The target is mammalian retinoic acid receptor responder protein 2.

Target sequence: MKCLLISLALWLGTVGTRGTEPELSETQRRSLQVALEEFHKHPPVQLAFQEIGVDRAEEVLFSAGTFVRLEFKLQQTNCPKKDWKKPECTIKPNGRRRKCLACIKMDPKGKILGRIVHCPILKQGPQDPQELQCIKIAQAGEDPHGYFLPGQFAFSRALRTK

Starting nanobody, numbered sequentially along the chain: QVQLQESGGGLVQPGGSLRLSCAASGSGFRSYIIGWYRQAPGKQRELVAAITGRGTTDYADSVKGRFTISRDNAKNTVYLQMNSLKPEDTAVYYCTALRFSPYQHYWGQGTQVTVSS

This is the structural model for those sequences.
């Protein structure tokens, strides 16, 4: 019986994980952790928040490193912000939620070349100013004297959805 | 899938004005952030202005108050109005089109701007 379940899961891929998709890449997970750290450093943040879903992820390889753009949701926990990494911090059932945009660029050694995290309290208009800042984050560490050709891009990997 | 063509470059005296145009071909123009970069020989490439599909703008400090980016989505065209030009503004100016989802970044061929007596 266990062999049949293992074979079915391998054959269908995500059948046994239908409710837990999509999975982040290692770089996307690291970028999410960077975003969570930056969020909790923000002075008005007093309580710890946990990520409750990633709605979109883009991962783009550049010459100087990897650029990651994340759209994700946070929910307040019952812990102070200093404890945001503690496993006993549980989601507060009526806790505040935030919709977040993050752009992170890291070199191959994991050094942060640039970051922005924006998690507004109120539903605001489009995140256009932060989108414009993400342009600068994507270019962080790139050779400013380099020649650009039309259509020349790094390879990208988007978050898969099911 | 987006092609960009710059125009409006040329020679102008210090204190003069030029208007650059960037005409885009292809669909979905409104979904792209349009930017202007410049690069002089031996100098760093600089993002000088950008505008979102909804009209939100940003400028480099070196051009704030002198340059204005604008967008005509009906004509698939972006303009860079450059006033009070200085010799330091001499560069090749490139139009770009960027979208994050999916990630796509297109560049034009460039147009020369020369500010000299």
């Amino acid at each position: 019986m266990k062999c049949l379940l293992i074979s079915l899961a391998l054959w269908l891929g995500t059948v046994g994980t239908r409710g837990t998709e999509p999975e982040l890449s290692e770089t996307q997970r690291r970028s999410l952790q960077v975003a969570l750290e930056e969020f909790h450093k923000h002075p008005p943040v007093q309580l710890a928040f946990q990520e409750i879903g990633v709605d979109r992820a883009e991962e783009v390889l550049f010459s100087a490193g990897t650029f990651v753009r994340l759209e994700f949701k946070l929910q307040q926990t019952n812990c102070p912000k200093k404890d945001w990494k503690k496993p006993e911090c549980t989601i507060k059932p009526n806790g505040r939620r935030r919709k977040c945009l993050a752009c992170i660029k890291m070199d191959p050694k994991g050094k942060i070349l640039g970051r922005i995290v924006h998690c507004p309290i109120l539903k605001q208009g489009p995140q256009d100013p932060q989108e414009l800042q993400c342009i600068k984050i994507a270019q962080a560490g790139e050779d400013p004297h380099g020649y650009f050709l039309p259509g020349q891009f790094a390879f990208s990997r988007a978050l898969r959805t099911k | 899938q987006v092609q960009l063509q710059e125009s409006g470059g040329g020679l102008v005296q210090p204190g003069g004005s030029l208007r650059l145009s960037c005409a885009a071909s292809g669909s979905g123009f409104r979904s792209y952030i349009i930017g202007w970069y410049r690069q002089a020989p031996g100098k760093q490439r600089e993002l000088v202005a950008a505008i979102t599909g909804r009209g939100t703008t940003d400028y480099a400090d070196s051009v704030k108050g002198r340059f204005t980016i604008s967008r005509d989505n009906a004509k698939n065209t972006v303009y860079l109005q450059m006033n009070s030009l200085k010799p330091e503004d001499t560069a090749v100016y490139y139009c770009t089109a960027l979208r994050f989802s999916p990630y796509q970044h297109y560049w034009g061929q460039g147009t020369q701007v020369t500010v000299s007596s």

All structures and outcomes here are model predictions, with no experimental test behind them.

## Round 1: position 56

Is Thr56Lys predicted to help or harm binding? It harms it greatly. In the starting design, our first baseline, this CDR2 threonine hydrogen-bonds to the target's Asp128 and rests against Asp128 and Pro129. Lysine might seem a good partner for aspartate, but the variant has no reliable binding pose, so contacts cannot explain the loss.

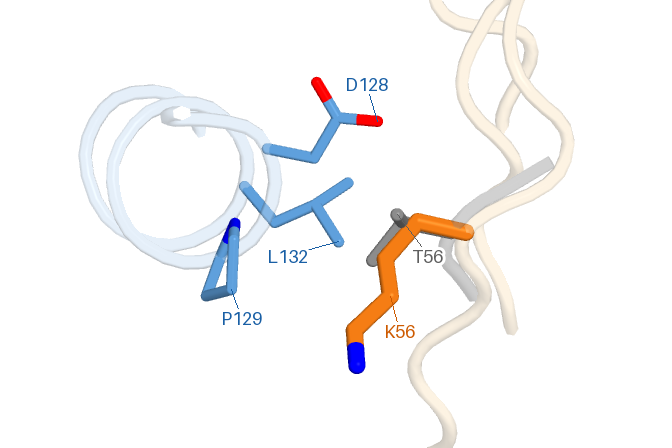
Thr56Lys near the target's Asp128, Pro129 and Leu132, with the old side chain gray, the new one orange and target residues blue. The close-ups each come from a single predicted structure, whose polar contacts are dashed; the description keeps to bonds found in a majority of the models.

## Round 2: positions 52 and 102

How do Thr52Ile and Pro102Arg together affect predicted binding? Very negatively. Thr52 in CDR2 hydrogen-bonds to the target's Asp128 and touches Leu132, while Pro102 in CDR3 only grazes the target's Glu58. Isoleucine cannot keep that side-chain hydrogen bond, and arginine loosens the backbone. Either could explain why no dependable pose emerges.

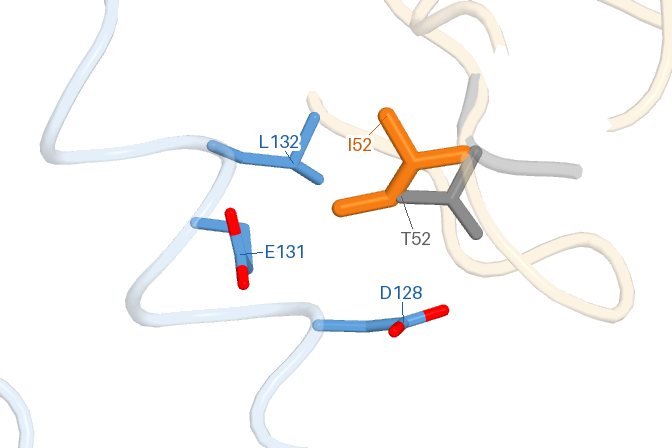
Thr52Ile, overlaid on the earlier pose, near the target's Asp128, Glu131 and Leu132.

## Round 3: position 102

Would Pro102Ser alone bind more weakly than the baseline, or more strongly? Much more weakly, the model predicts. Although the proline hardly meets the target's Glu58, replacing it leaves the pose uncertain. Its rigid ring may matter because it holds CDR3 in shape.

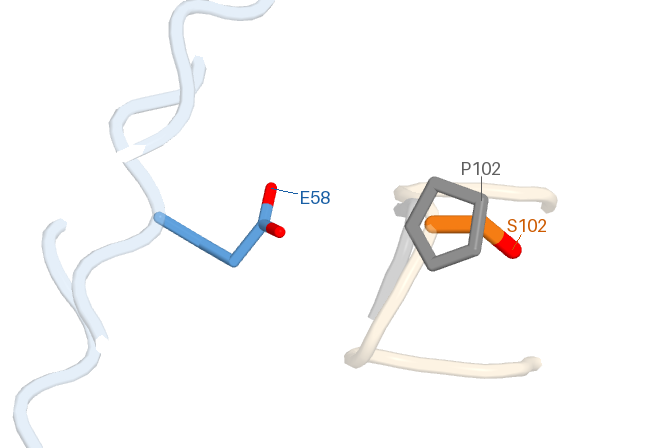
Pro102Ser, overlaid on the earlier pose, near the target's Glu58.

## Round 4: position 106

Does Tyr106Phe improve predicted binding? No, it is about the same. The CDR3 tyrosine lies against the target's Phe153, whereas phenylalanine just brushes Gln152. Neither the hydroxyl nor that ring contact appears essential, and the baseline stays.

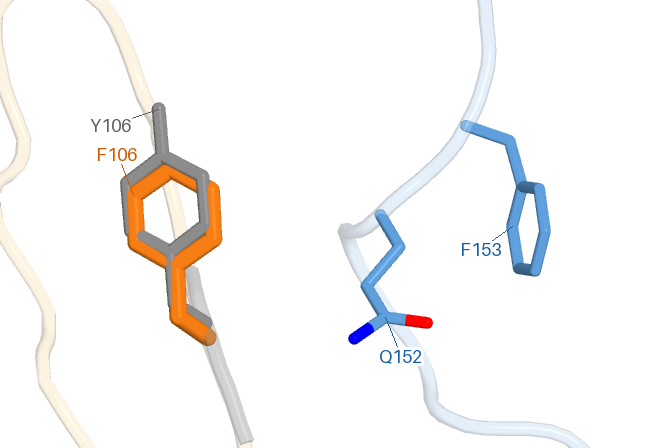
Tyr106Phe near the target's Gln152 and Phe153.

## Round 5: positions 98 and 105

Is the target expected to be bound less tightly after Leu98Ile and His105Gln? No, more tightly. At CDR3 position 98, both side chains lean on Ile135 in the target's helix. At 105, glutamine skims the target's Gln139 and Gly151, where histidine skimmed Gln139 and Phe153. The binder's Ser101 also gains a backbone hydrogen bond to the target's Glu58. CDR3 may be better seated, though neither substitution can take sole credit. Both enter the baseline.

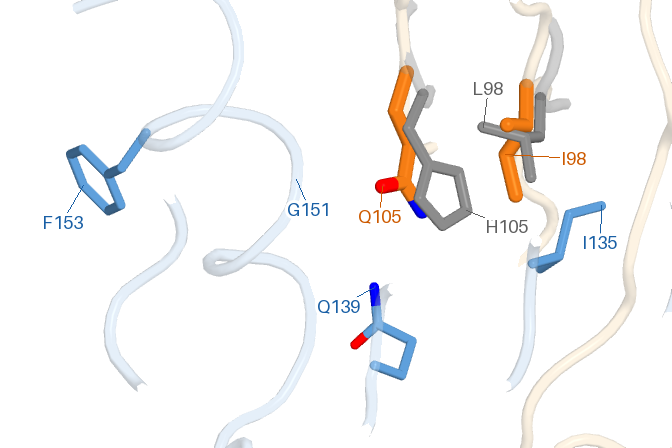
Leu98Ile and His105Gln near the target's Ile135, Gln139, Gly151 and Phe153.

## Round 6: position 56

Does Thr56Ile help or harm predicted binding? Neither, really. Isoleucine gives up the hydrogen bond to the target's Asp128 but still covers Asp128 and Pro129. Nonpolar contact seems able to stand in for that bond. The baseline keeps threonine.

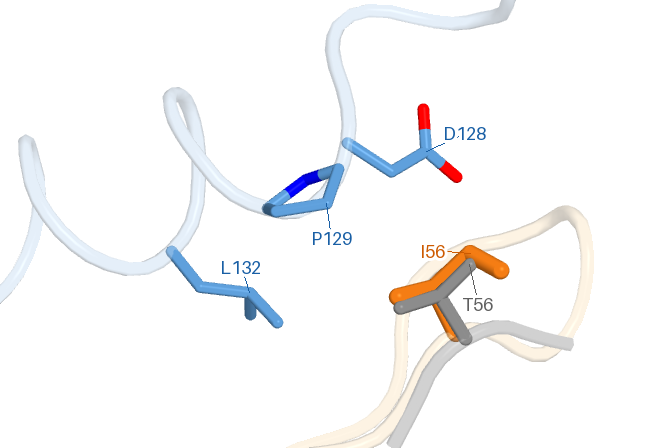
Thr56Ile near the target's Asp128, Pro129 and Leu132.

## Round 7: positions 56 and 98

What do Thr56Asp and Ile98Pro do to predicted binding? They weaken it sharply. The old residues touch the target's Asp128, Pro129 and Ile135, but the variant cannot be placed with confidence. Aspartate may be repelled by Asp128, and proline may distort the base of CDR3. This round cannot separate the two.

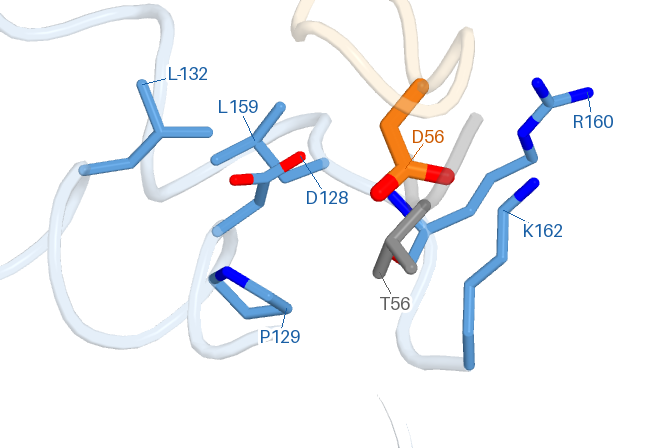
Thr56Asp with the target's Asp128, Pro129, Leu132, Leu159, Arg160 and Lys162.

## Round 8: position 56

Would Thr56Tyr make binding weaker or stronger? Stronger, according to the model. Like isoleucine, tyrosine loses the hydrogen bond and keeps contact with the target's Asp128 and Pro129, but it also reaches Pro126. Aromatic rings pack well against proline, so the wider coverage plausibly explains the gain. Tyr56 joins the baseline.

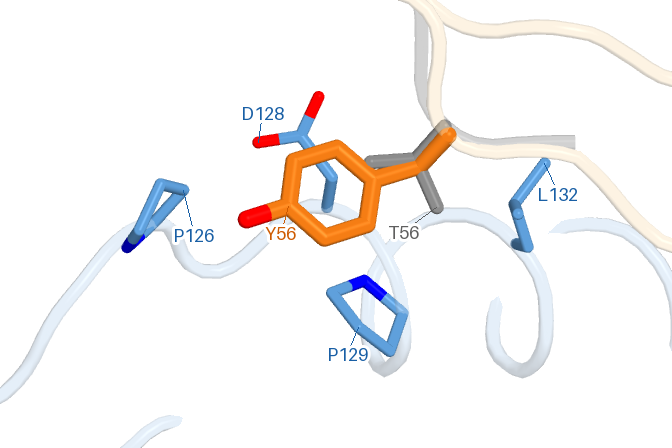
Thr56Tyr near the target's Pro126, Asp128, Pro129 and Leu132.

## Round 9: position 100

Is Phe100Thr a predicted improvement? No, it is a regression. This CDR3 phenylalanine spans the target's strand residues Phe67 and Arg69 and helix residues Glu131, Cys134 and Ile135. Threonine hydrogen-bonds to Glu131 but packs only against Ile135. Nearby, the binder's Ser101 trades its bond to the target's Glu58 for one to Arg56. The new polar contact apparently fails to repay the lost packing in this setting, and the baseline stands.

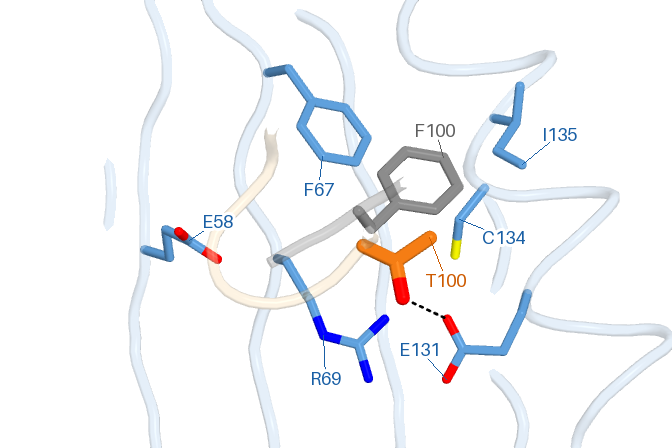
Phe100Thr among the target's Glu58, Phe67, Arg69, Glu131, Cys134 and Ile135.

## Round 10: positions 33, 34 and 100

Does the model bind the target less tightly with Ile33Thr, Ile34Met and Phe100Thr combined? No, more tightly. In CDR1, Thr33 keeps isoleucine's contact with the target's Ile135 but drops the one with Glu131. Position 34 makes no lasting contact before or after.

This time Thr100 retains packing against the target's Phe67, Glu131, Cys134 and Ile135. It also hydrogen-bonds to Arg69 and, through both side chain and backbone, to Glu131. Elsewhere, the binder's Gln39 and Arg45 gain contact with the target's Tyr147, and its Arg54 gains a backbone hydrogen bond to Asp128, though a few other contacts go.

Since Phe100Thr alone scores as a loss, one or both CDR1 substitutions make the difference, perhaps by letting Thr100 settle closer. All three enter the baseline.

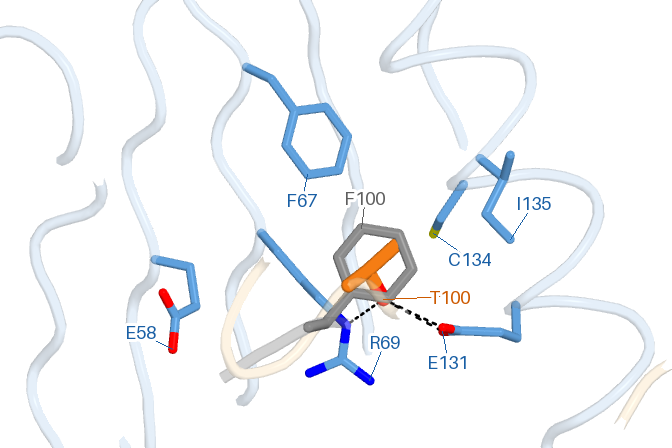
Phe100Thr in the triple variant, among the target's Glu58, Phe67, Arg69, Glu131, Cys134 and Ile135.

## Round 11: positions 52 and 101

Do Thr52Arg and Ser101Asp help or harm predicted binding? They harm it badly. Arg52 replaces a hydrogen bond to the target's Asp128 with a salt bridge, but the binder's Arg54 loses its hold on that residue. In CDR3, Asp101 gives up serine's bond to the target's Arg69 and pairs with Arg56, close to the acidic Glu58 and Glu71. Repulsion and displaced contacts may outweigh both salt bridges, with neither substitution isolated as the cause.

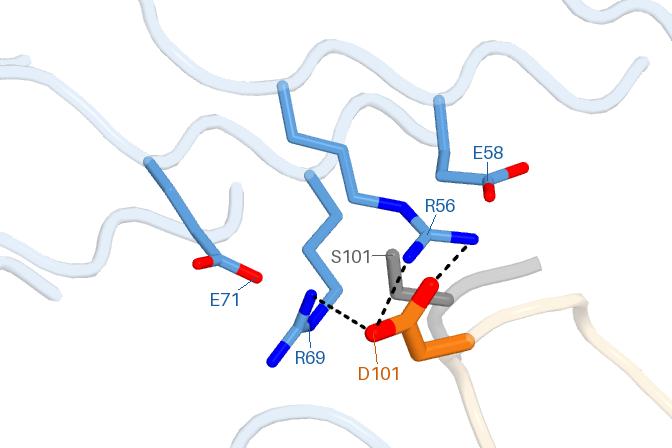
Ser101Asp near the target's Arg56, Glu58, Arg69 and Glu71.

## Round 12: position 105

How does predicted binding respond to Gln105Ile? It falls steeply. In the current baseline, Gln105 hydrogen-bonds to the target's Gln139, which isoleucine merely grazes. The pose shifts, losing the contacts with the target's Tyr147 and the backbone bond from the binder's Arg54 to Asp128. The amide probably helps fix the binder's orientation.

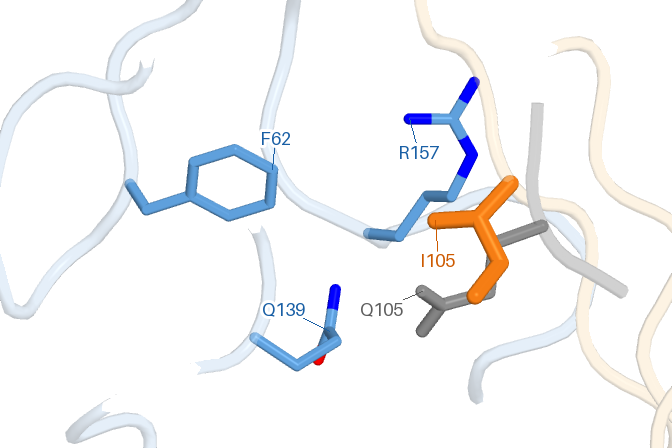
Gln105Ile near the target's Phe62, Gln139 and Arg157.

## Round 13: positions 98, 102 and 106

Would Ile98Leu, Pro102Val and Tyr106Phe together bind more weakly or more strongly? Far more weakly, by prediction, with no trustworthy pose. In the baseline, Ile98 meets the target's Ile135, Pro102 scarcely reaches Glu58, and Tyr106 has no stable contact. Round 3 makes the missing proline the leading suspect, although the other substitutions may contribute.

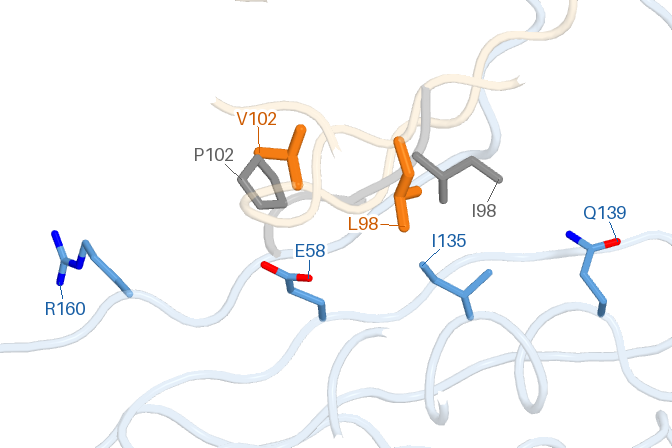
Ile98Leu and Pro102Val with the target's Glu58, Ile135, Gln139 and Arg160.

## Round 14: position 98

Does Ile98Val improve computed binding? No, it worsens it. Valine still touches the target's Ile135, but the binder's Thr100 loses the target's Phe67, and its Gln39 and Arg45 lose Tyr147. Being one carbon shorter, valine may support the surrounding interface less well.

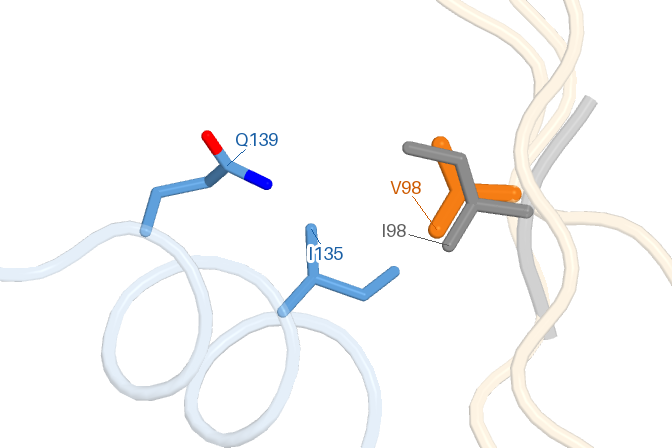
Ile98Val near the target's Ile135 and Gln139.

## Round 15: positions 98 and 104

Is the predicted grip looser after Ile98Phe and Gln104Leu? Yes, much looser. Phe98 keeps the contact with the target's Ile135. In CDR3, Leu104 brushes the target's Phe153, where glutamine had no consistent partner. The binder's Tyr56 picks up Leu132, but its Arg54 loses Asp128 and its Gln39 loses Tyr147. Extra bulk at 98 may nudge the binder out of place, though Leu104 could also be responsible.

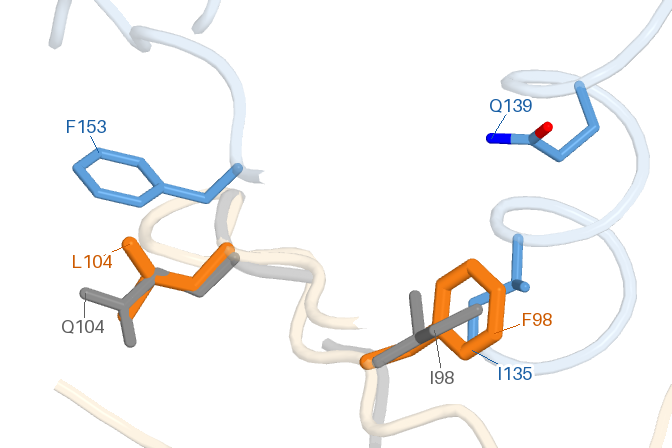
Ile98Phe and Gln104Leu near the target's Ile135, Gln139 and Phe153.

## Round 16: position 104

Does Gln104Tyr help or harm binding in the model? It harms it severely. Tyrosine adds only glancing contact with the target's Ala154 and Ser156. New contacts appear elsewhere, but those with the target's Tyr147 disappear, as does the backbone bond from the binder's Arg54 to Asp128. Even a residue with no steady contact may influence how the binder sits.

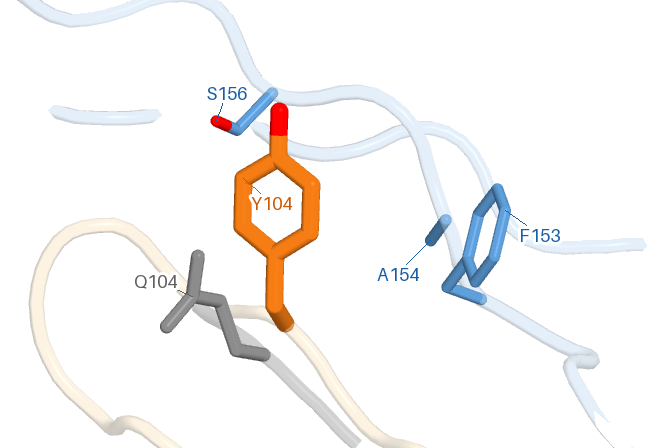
Gln104Tyr near the target's Phe153, Ala154 and Ser156.

## What the predictions favor

The best design is the baseline from round 10, carrying Ile33Thr, Ile34Met, Thr56Tyr, Leu98Ile, Phe100Thr and His105Gln. It is predicted to bind far better than the start, with a confidently modelled interface.

Final sequence: QVQLQESGGGLVQPGGSLRLSCAASGSGFRSYTMGWYRQAPGKQRELVAAITGRGYTDYADSVKGRFTISRDNAKNTVYLQMNSLKPEDTAVYYCTAIRTSPYQQYWGQGTQVTVSS

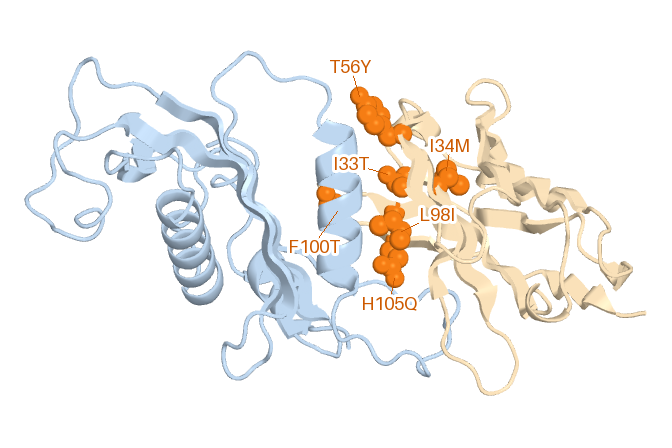
The final complex, with the target pale blue, the binder pale orange and side chains that differ from the start as orange spheres.

The predictions favor a binder that follows the target's helix from Asp128 to Gln139. At one end, the binder's Thr52 and the backbone of Arg54 hydrogen-bond to Asp128, while an aromatic ring at binder position 56 covers the target's Pro126 and Pro129. Midway, the target's Ile135 suits a medium-sized branched side chain at binder position 98, preferably isoleucine, and its Lys136 pairs with the binder's Asp58. At the far end, the target's Gln139 favors a hydrogen-bonding partner such as the binder's Gln105.

Between helix and strands, small hydroxyl side chains at binder positions 100 and 101 engage the target's Arg69, with Thr100 also bonding to Glu131. That threonine is favored only alongside the CDR1 substitutions. The binder's Tyr103 covers the target's Val60, Phe62, Phe67 and Ala138, while framework residues Gln39, Gln44 and Arg45 hold the target's loop at Pro144 and Tyr147.

In the binder, the predictions argue against replacing Pro102, putting lysine at 56, shrinking Ile98, placing tyrosine at 104 or swapping Gln105 for isoleucine. Replacing Thr52, adding aspartate at 56 or 101, and using proline or phenylalanine at 98 also look unfavorable, though these appear only in combinations.